Recognition of a lipocalin-like protein by an antibody Fv

A tryptophan set in a loop is the most distinctive residue of the site considered here, on a lipocalin-like domain-containing protein from Pseudomonadota. Around it lie tyrosines, leucines, a methionine and many acidic side chains.

Target sequence: MSANLFTGTWRIVWMSAWDQDYVDMEVPGHVTFETARSGRFQFGLVQGQMDCRRQGRRVDFTWEGADEGDEMSGRGIAEIVDGELHGHLYIHLGDYSAFRAVRRSVATDKDGTGL

Starting Fv sequence: VH: QVQLVQSGAEVKKPGSSVKVSCKASGGKFAGSMISWVRQAPGQGLEYLGYIIVYKGSTRYNQKFKGRVTITADKSTSTAYMELSSLRSEDTAVYYCARDKPANPSGRGPPYWGQGTMVTVSS VL: DVVMTQSPLSLPVTLGQPASISCRSSQSLVDRYGYNVLYWFQQRPGQSPRRLIYKDFNLASGVPDRFSGSGSGTDFTLKISRVEAEDVGVYYCMQGLQYPVTFGQGTKLEIK

Here is the predicted structure of the unmutated complex.
Amino acid sequence: MSANLFTGTWRIVWMSAWDQDYVDMEVPGHVTFETARSGRFQFGLVQGQMDCRRQGRRVDFTWEGADEGDEMSGRGIAEIVDGELHGHLYIHLGDYSAFRAVRRSVATDKDGTGL
Amino acid sequence: QVQLVQSGAEVKKPGSSVKVSCKASGGKFAGSMISWVRQAPGQGLEYLGYIIVYKGSTRYNQKFKGRVTITADKSTSTAYMELSSLRSEDTAVYYCARDKPANPSGRGPPYWGQGTMVTVSS
Amino acid sequence: DVVMTQSPLSLPVTLGQPASISCRSSQSLVDRYGYNVLYWFQQRPGQSPRRLIYKDFNLASGVPDRFSGSGSGTDFTLKISRVEAEDVGVYYCMQGLQYPVTFGQGTKLEIK
């Protein structure tokens, strides 16, 4: 496995559809890219596993997961803009949100929000 | 499995107040939007208002503004609705209902309490 | 307030036959994403309301697929393809786009 521009954990700092208190309600909201093709996220009670397609500084993904046990799926896109992750998350037949996230390092994780 | 259990039936005099409780089990209470809806005998459903638990924010139907107060206690996973200055026309079954706070879809609650009959009579 | 108008208010149906309930709103229920923010609830005698159809005609979990919703904008329909004895009750449409949330008057479904 090789690292890419997206690999690692990104801390969600804003969503258009939900305030930060909800985003961080259960765990600090995050998007994690594990490999070039896989990742996961959680904000509030929404959790998903991503199937990713990378193209340069952009990633397109589909996802499946749950909102507190209610099965959900959807799609999204994300792009790295000035070192930040800017994205769009779609819930199939459900809500949409834009989001922004900032990179978390291993050292930052130890000192920061506790992922 | 989400469940909502409401307090028992009440008989009240005009001018008094009633406070109905709604205890939630299952799921994450803090992630709830709790709505209150009433149904007068032989009538349809009428929306009172809601609370978004994690924020503590409320919104009331203007028809009831000044008489209805909705609160939540996270430590007991219980929401409350208090209706003051009771009148005979407030006689109804009062339901709590649970949904999730989502823009804009958090207003179609899948889970309902069993209802609490409130009778207002002299 | 958005007025929700149901018809008919009383619907006698023979077992095994289809049923159709209309709901009209005084304003469009299409949100900025193109979804119809319209819900259907069933209230069986002596019971709490049960959600049947949620936003944009999605069937709720545990609801039989003989129930379906359709429509757009201001005109909506709940259909039951084959009425069964347990379908007796009152059916309500509800709009969730504009505050306050409002319900139709109800349609009482009965078996002839």
């Amino acid at each position: 496995m090789s690292a890419n521009l997206f690999t690692g954990t990104w801390r969600i700092v804003w969503m258009s559809a939900w305030d930060q208190d909800y985003v961080d309600m259960e765990v600090p909201g995050h998007v994690t890219f594990e490999t070039a093709r896989s990742g996961r996220f959680q904000f509030g009670l929404v959790q998903g596993q991503m199937d990713c397609r990378r193209q340069g500084r952009r990633v397109d993904f589909t996802w499946e997961g749950a909102d507190e046990g209610d099965e959900m799926s959807g799609r999204g896109i994300a792009e790295i803009v000035d070192g930040e992750l800017h994205g769009h998350l779609y819930i199939h037949l459900g809500d949409y949100s834009a989001f922004r996230a900032v990179r978390r390092s291993v050292a930052t994780d130890k000192d920061g929000t506790g992922l | 499995q989400v469940q909502l259990v409401q307090s028992g039936a009440e008989v009240k005099k005009p001018g008094s107040s009633v406070k109905v409780s709604c205890k939630a089990s299952g799921g994450k209470f803090a992630g709830s939007m709790i709505s209150w809806v009433r149904q007068a005998p032989g009538q349809g459903l009428e929306y009172l208002g809601y609370i978004i638990v994690y924020k503590g924010s409320t919104r009331y139907n203007q028809k009831f503004k000044g008489r209805v107060t909705i609160t939540a206690d996270k430590s007991t996973s219980t929401a409350y609705m208090e209706l003051s200055s009771l009148r005979s026309e407030d006689t109804a079954v009062y339901y709590c209902a649970r949904d999730k706070p989502a823009n804009p879809s958090g207003r179609g609650p899948p889970y309902w309490g069993q209802g609490t009959m409130v009778t207002v009579s002299s | 307030d958005v007025v929700m108008t149901q018809s008919p208010l009383s619907l006698p149906v023979t077992l095994g036959q289809p049923a159709s309930i209309s709901c009209r709103s005084s304003q469009s229920l299409v949100d900025r994403y193109g979804y119809n923010v319209l819900y259907w609830f069933q209230q069986r005698p002596g019971q709490s309301p049960r959600r049947l159809i949620y936003k944009d005609f999605n069937l709720a979990s545990g609801v039989p697929d003989r129930f379906s919703g359709s429509g757009s904008g201001t005109d909506f329909t709940l259909k039951i393809s084959r009425v069964e004895a347990e379908d007796v009750g009152v059916y309500y449409c509800m709009q969730g786009l504009q505050y306050p949330v409002t319900f139709g008057q109800g349609t009482k479904l009965e078996i002839k």

All structures and binding outcomes below were estimated by computation, and none was measured. Heavy- and light-chain residues carry the prefixes H: and L:, while target residues have none. Numbering runs sequentially along each chain and follows no antibody scheme.

In the starting model, H:Lys28 of CDR-H1 lay against Glu26, Leu45 and Glu68, and H:Tyr54 and H:Lys55 of CDR-H2 met Asp19. CDR-H3 reached Trp18, Tyr22, Asp67, Glu68, Asp70 and Asp95, and the light chain touched Leu93, Asp95 and Tyr96. Each variant was made from the best design up to that point, called the baseline, and compared with it.

1. Upon the mutations H:K28R and H:A102F, the complex was predicted to form about as readily as before. In CDR-H1, the arginine kept the lysine's salt bridge to Glu26, contact with Leu45 and backbone hydrogen bond to Glu68, but no longer rested against Glu68. In CDR-H3, where H:Ala102 had only grazed Trp18, the phenylalanine lay against Trp18 and Tyr22. Elsewhere, H:Ser105 lost its hydrogen bond to Asp95, and L:Tyr33 parted from Tyr96. Gains and losses may have cancelled, and the starting design remained the baseline.

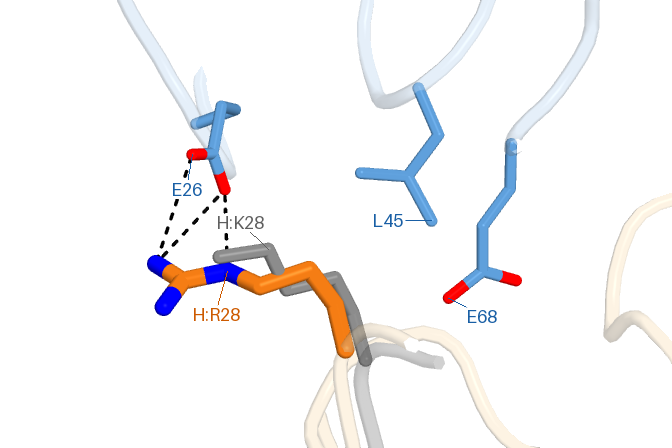
H:K28R beside Glu26, Leu45 and Glu68, with the old side chain in gray, the new one in orange and target residues in blue. Dashes in these pictures mark polar contacts in a single prediction; a bond that most other predictions lack is treated as absent in the text.

2. Applied alone, H:K28R was predicted to be beneficial for binding. The arginine retained all of the lysine's contacts with Glu26, Leu45 and Glu68, although H:Ser105 again lost its bond to Asp95. Its longer reach and broad guanidinium group may pair better with Glu26 while its aliphatic stem covers Leu45. By comparison, the phenylalanine in variant 1 appeared to have offset this benefit. H:K28R entered the baseline.

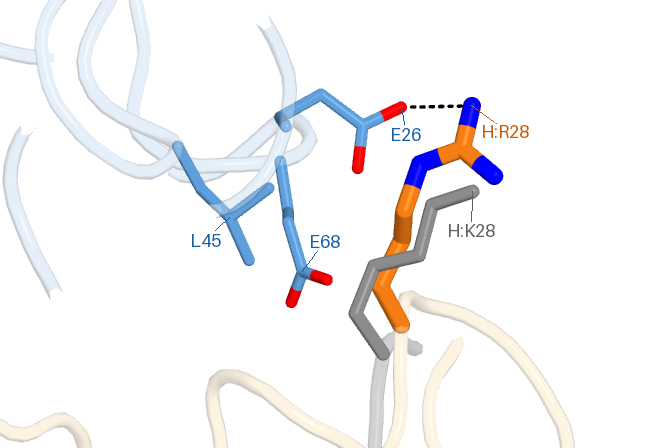
H:K28R with the target's Glu26, Leu45 and Glu68.

3. The binder with H:K55F was predicted to underperform the baseline by a wide margin. The lysine, in CDR-H2, had formed a salt bridge with Asp19. The variant could not be placed reliably on the target, so its contacts were unknown. A plausible cause was the exchange of a flexible cation for a bulky neutral ring beside a carboxylate. The lysine was kept.

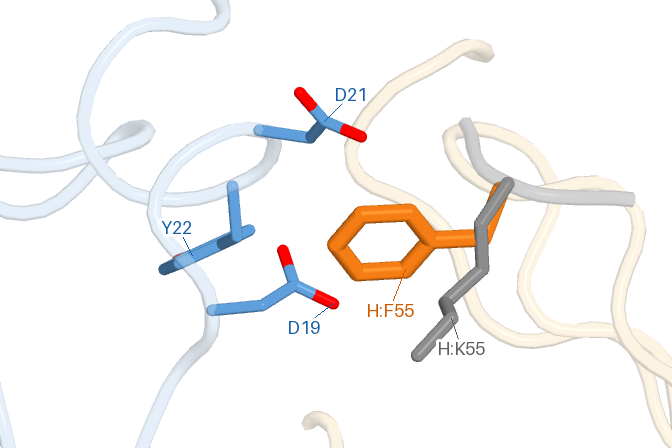
H:K55F laid onto the earlier design's pose, near Asp19, Asp21 and Tyr22.

4. In the H:P101V variant, the computed interaction with the target was strengthened. Valine leaned on Tyr22 as proline had, and its CDR-H3 neighbour H:Lys100 gained close contact with Asp70. Proline's ring restricts the backbone, so its removal may have let the loop settle more comfortably while a nonpolar side chain stayed against the tyrosine. The mutation was carried forward with H:K28R.

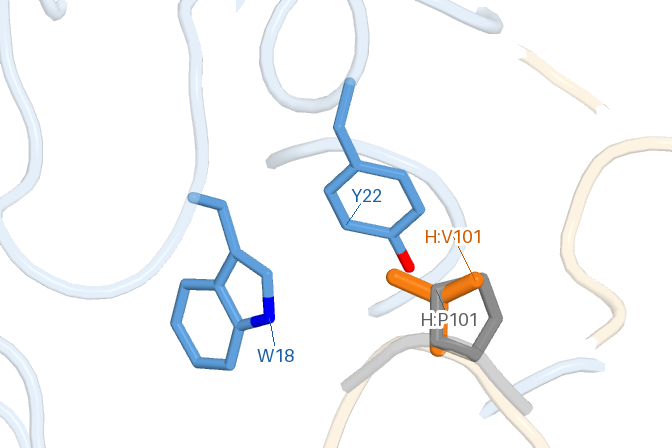
H:P101V with Trp18 and Tyr22.

5. Introduced into this binder, L:N58A was a neutral change for predicted binding. The asparagine, in CDR-L2, had rested against Leu93, which the alanine scarcely reached. A polar amide has no hydrogen-bond partner in a leucine side chain, and the contact was probably worth little. The baseline was unchanged.

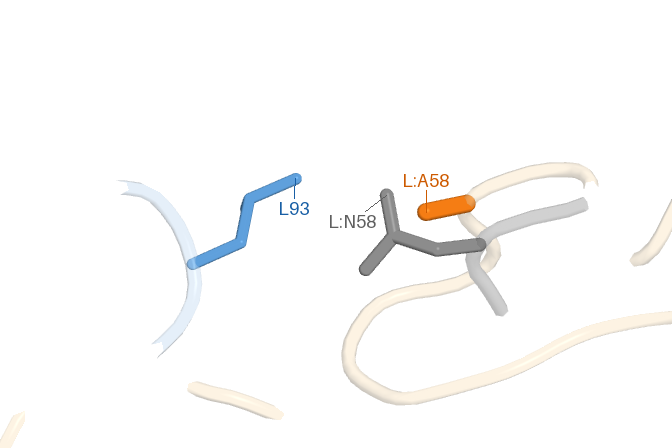
L:N58A next to Leu93.

6. L:Y33F was evaluated for its effect on binding, and the prediction was unfavorable. At this CDR-L1 position both rings lay against Tyr96, and the tyrosine hydroxyl had shown no hydrogen bond to the target. The contacts therefore did not explain the loss. The tyrosine stayed.

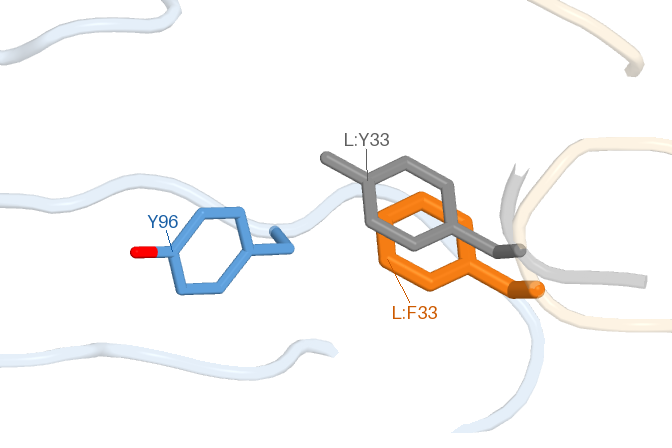
L:Y33F next to Tyr96.

7. Upon the mutation L:Y33V, the complex was predicted to form less readily. Whereas the tyrosine had met Tyr96, the valine made no lasting contact with the target. Although hydrophobic, it was probably too short to span the gap that a ring had bridged. The variant was set aside.

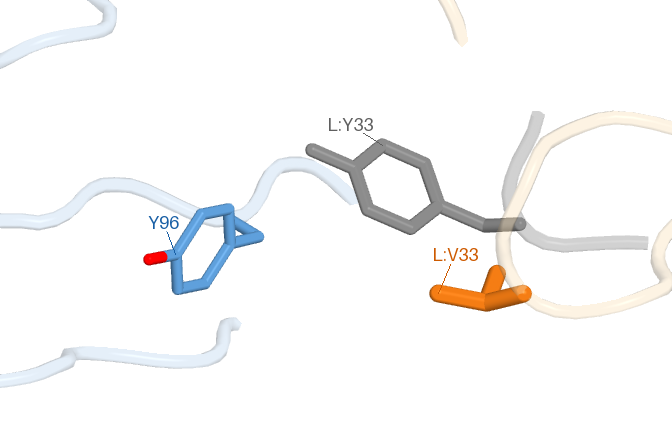
L:Y33V with the target's Tyr96.

8. Applied to the baseline, H:A102W was predicted to be strongly detrimental to binding. By this stage the alanine nestled against both Trp18 and Tyr22, whereas the tryptophan met only Trp18. H:Val101 also parted from Tyr22, H:Arg28 no longer rested against Glu68, and H:Lys100 traded its packing against Asp70 for Glu68. The indole seemed too large for the space and may have displaced its neighbours, a reading consistent with the apparent cost of phenylalanine in variant 1. Alanine was retained.

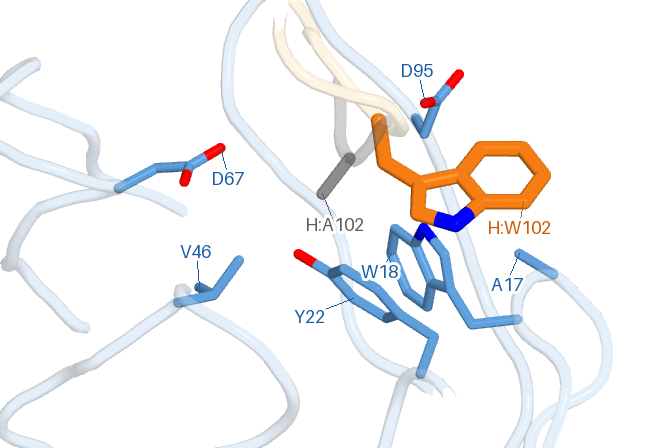
H:A102W among Ala17, Trp18, Tyr22, Val46, Asp67 and Asp95.

9. The binder with H:Y54A fell far short of the baseline in predicted binding. This CDR-H2 tyrosine had formed a hydrogen bond to Asp19 and spread across Asp19, Asp21, Tyr22 and Met25, in and around a short helix. With alanine, no dependable model of the complex emerged. A methyl group can supply neither that broad surface nor the hydrogen bond, which probably accounted for the loss. The tyrosine was kept.

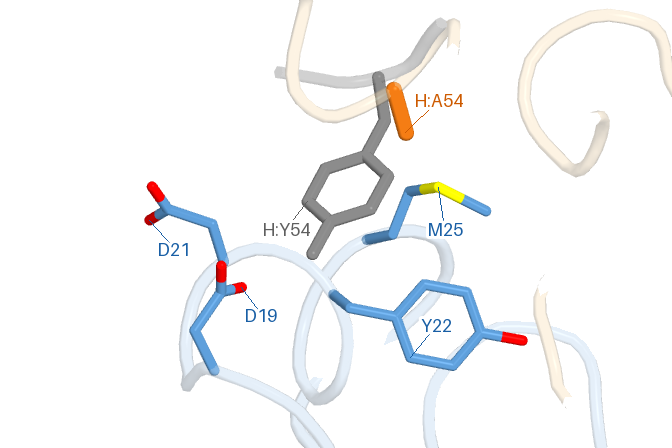
H:Y54A laid onto the earlier design's pose, with Asp19, Asp21, Tyr22 and Met25.

10. In the variant carrying H:R28Y and H:A102S, the modelled interaction was weakened. The tyrosine preserved the contacts with Leu45 and Glu68, including the backbone hydrogen bond, but gave up the salt bridge to Glu26. The serine stayed against Tyr22 and gained a hydrogen bond to Asp67, while losing the alanine's contact with Trp18. Either the missing charge or a hydroxyl placed among aromatic rings could have been responsible, and the pair did not separate the two. Neither mutation was kept.

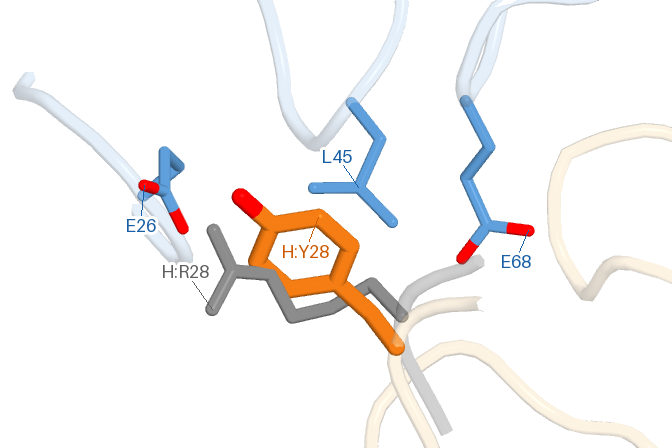
H:R28Y with Glu26, Leu45 and Glu68.

11. Introduced together, H:R98S and H:K100V were a severe setback for predicted binding. H:Arg98 had formed a salt bridge with Glu68, and the serine found no consistent partner on the target. H:Lys100 had lain along Asp67 and Asp70, hydrogen-bonding to the backbone of the former and forming a salt bridge with the latter. The valine touched Asp67 and Glu68 without any polar bond. Removing positive charge from CDR-H3 opposite this acidic stretch was the likely cause, though each mutation's share was unknown. Both basic residues stayed.

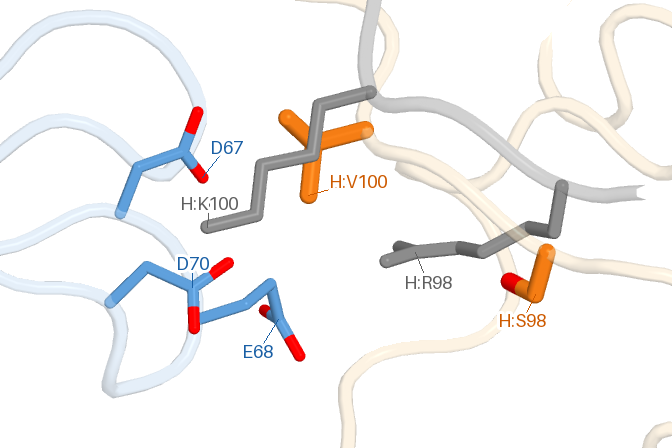
H:K100V and H:R98S with Asp67, Glu68 and Asp70.

12. When H:Y54R was evaluated, the prediction for binding was strongly unfavorable. The tyrosine's hydrogen bond to Asp19 and its broad contact extending to Met25 had no identifiable replacement, since the variant's position on the target was uncertain. Arginine might seem suited to Asp19 and Asp21, yet it fared badly, as alanine had. Together these results suggested that the position depended on the shape of the phenolic ring, for which charge was no substitute. The baseline stood.

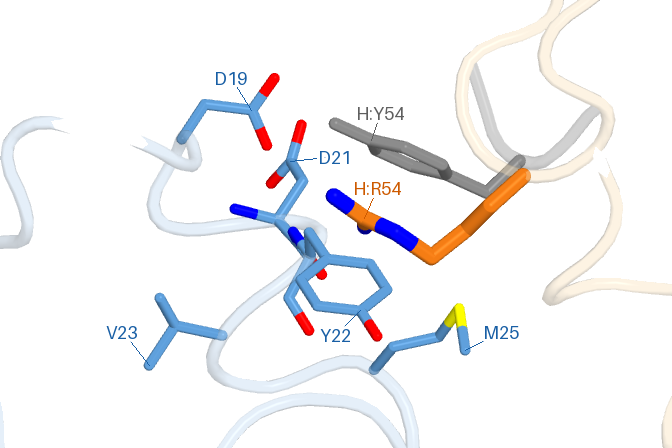
H:Y54R laid onto the earlier design's pose, with Asp19, Asp21, Tyr22, Val23 and Met25.

13. With the mutation H:Y111Q, the complex was expected to form about as readily as with the baseline. The tyrosine, at the end of CDR-H3, had only brushed Asp70, and the glutamine held no persistent contact. So marginal a contact apparently contributed little, and the mutation was not adopted.

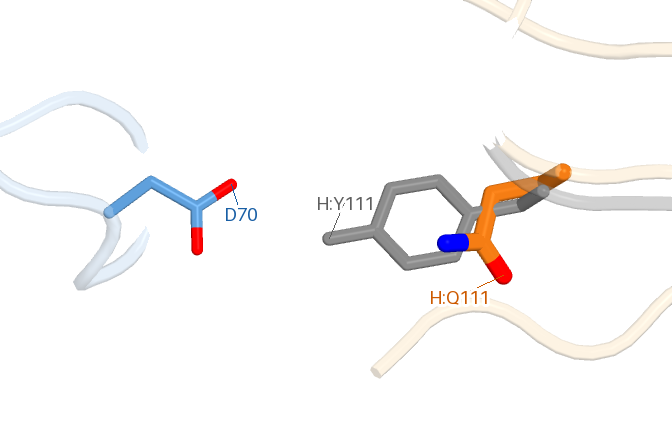
H:Y111Q with the target's Asp70.

14. Applied together, H:G31A and L:F57S were predicted to be beneficial for binding. In CDR-H1, the glycine had hardly reached Met25 and Leu45, and the alanine settled against both. H:Arg28 gained contact with Met25 and ceased to rest against Glu68, which H:Lys100 now met. In CDR-L2, neither L:Phe57 nor the serine engaged the target stably. The contacts pointed to the new methyl group filling a small hydrophobic gap, but neither mutation was tested alone, and an indirect light-chain effect remained possible. Both entered the baseline.

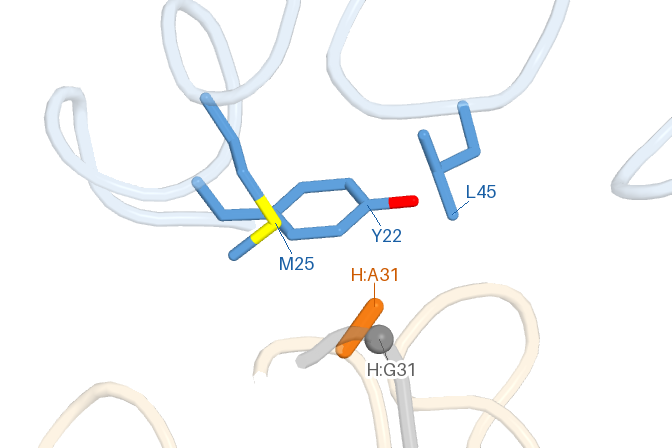
H:G31A with Tyr22, Met25 and Leu45.

15. The binder with L:Y33F, made from this new baseline, roughly matched it in predicted binding. Both rings again lay against Tyr96. The same mutation had been unfavorable in variant 6, and the contacts offered no reason for the difference. The value of the hydroxyl may have depended on the rest of the binder, or the predictions may simply have varied. The tyrosine was retained.

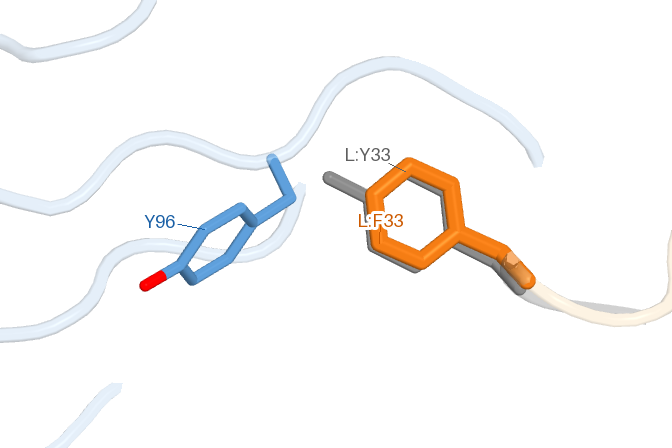
L:Y33F with the target's Tyr96.

The best design overall was variant 14, which carried H:K28R, H:G31A, H:P101V and L:F57S. It was predicted to bind far better than the starting design, although confidence in its modelled interface was only moderate.

Final Fv sequence: VH: QVQLVQSGAEVKKPGSSVKVSCKASGGRFAASMISWVRQAPGQGLEYLGYIIVYKGSTRYNQKFKGRVTITADKSTSTAYMELSSLRSEDTAVYYCARDKVANPSGRGPPYWGQGTMVTVSS VL: DVVMTQSPLSLPVTLGQPASISCRSSQSLVDRYGYNVLYWFQQRPGQSPRRLIYKDSNLASGVPDRFSGSGSGTDFTLKISRVEAEDVGVYYCMQGLQYPVTFGQGTKLEIK

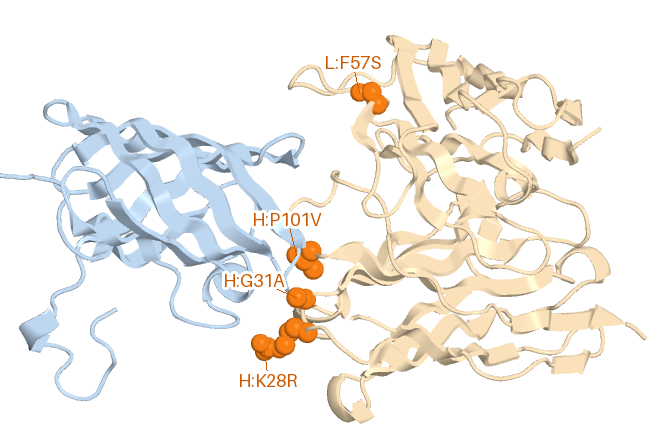
The whole final complex, with the target in pale blue, the binder in pale orange and the side chains that differ from the start as orange spheres.

The predictions favored a binder whose heavy chain met the target's carboxylates with well-placed positive charges. Arginine was preferred to lysine at H:28, opposite Glu26, and H:Arg98 and H:Lys100 were favored as a pair opposite Asp67, Glu68 and Asp70. Lysine was also much preferred to phenylalanine at H:55, although its salt bridge to Asp19 was not among the contacts of the final model.

On the target's nonpolar surface, the favored side chains were those that appeared to fit the available space. These were tyrosine at H:54, spanning Tyr22 and Met25 and bonding to Asp19; valine at H:101, against Tyr22; and alanine at H:102, against Trp18 and Tyr22. Alanine at H:31, beside Met25 and Leu45, probably belonged with them. In the light chain, tyrosine was the safest choice at L:33, opposite Tyr96, while L:58, like H:111, tolerated the one replacement tried. The predictions argued against removing the basic residues, placing a large ring at H:102, shortening L:Tyr33 to valine, or giving up the ring of H:Tyr54, even for a charge complementary to its acidic neighbours.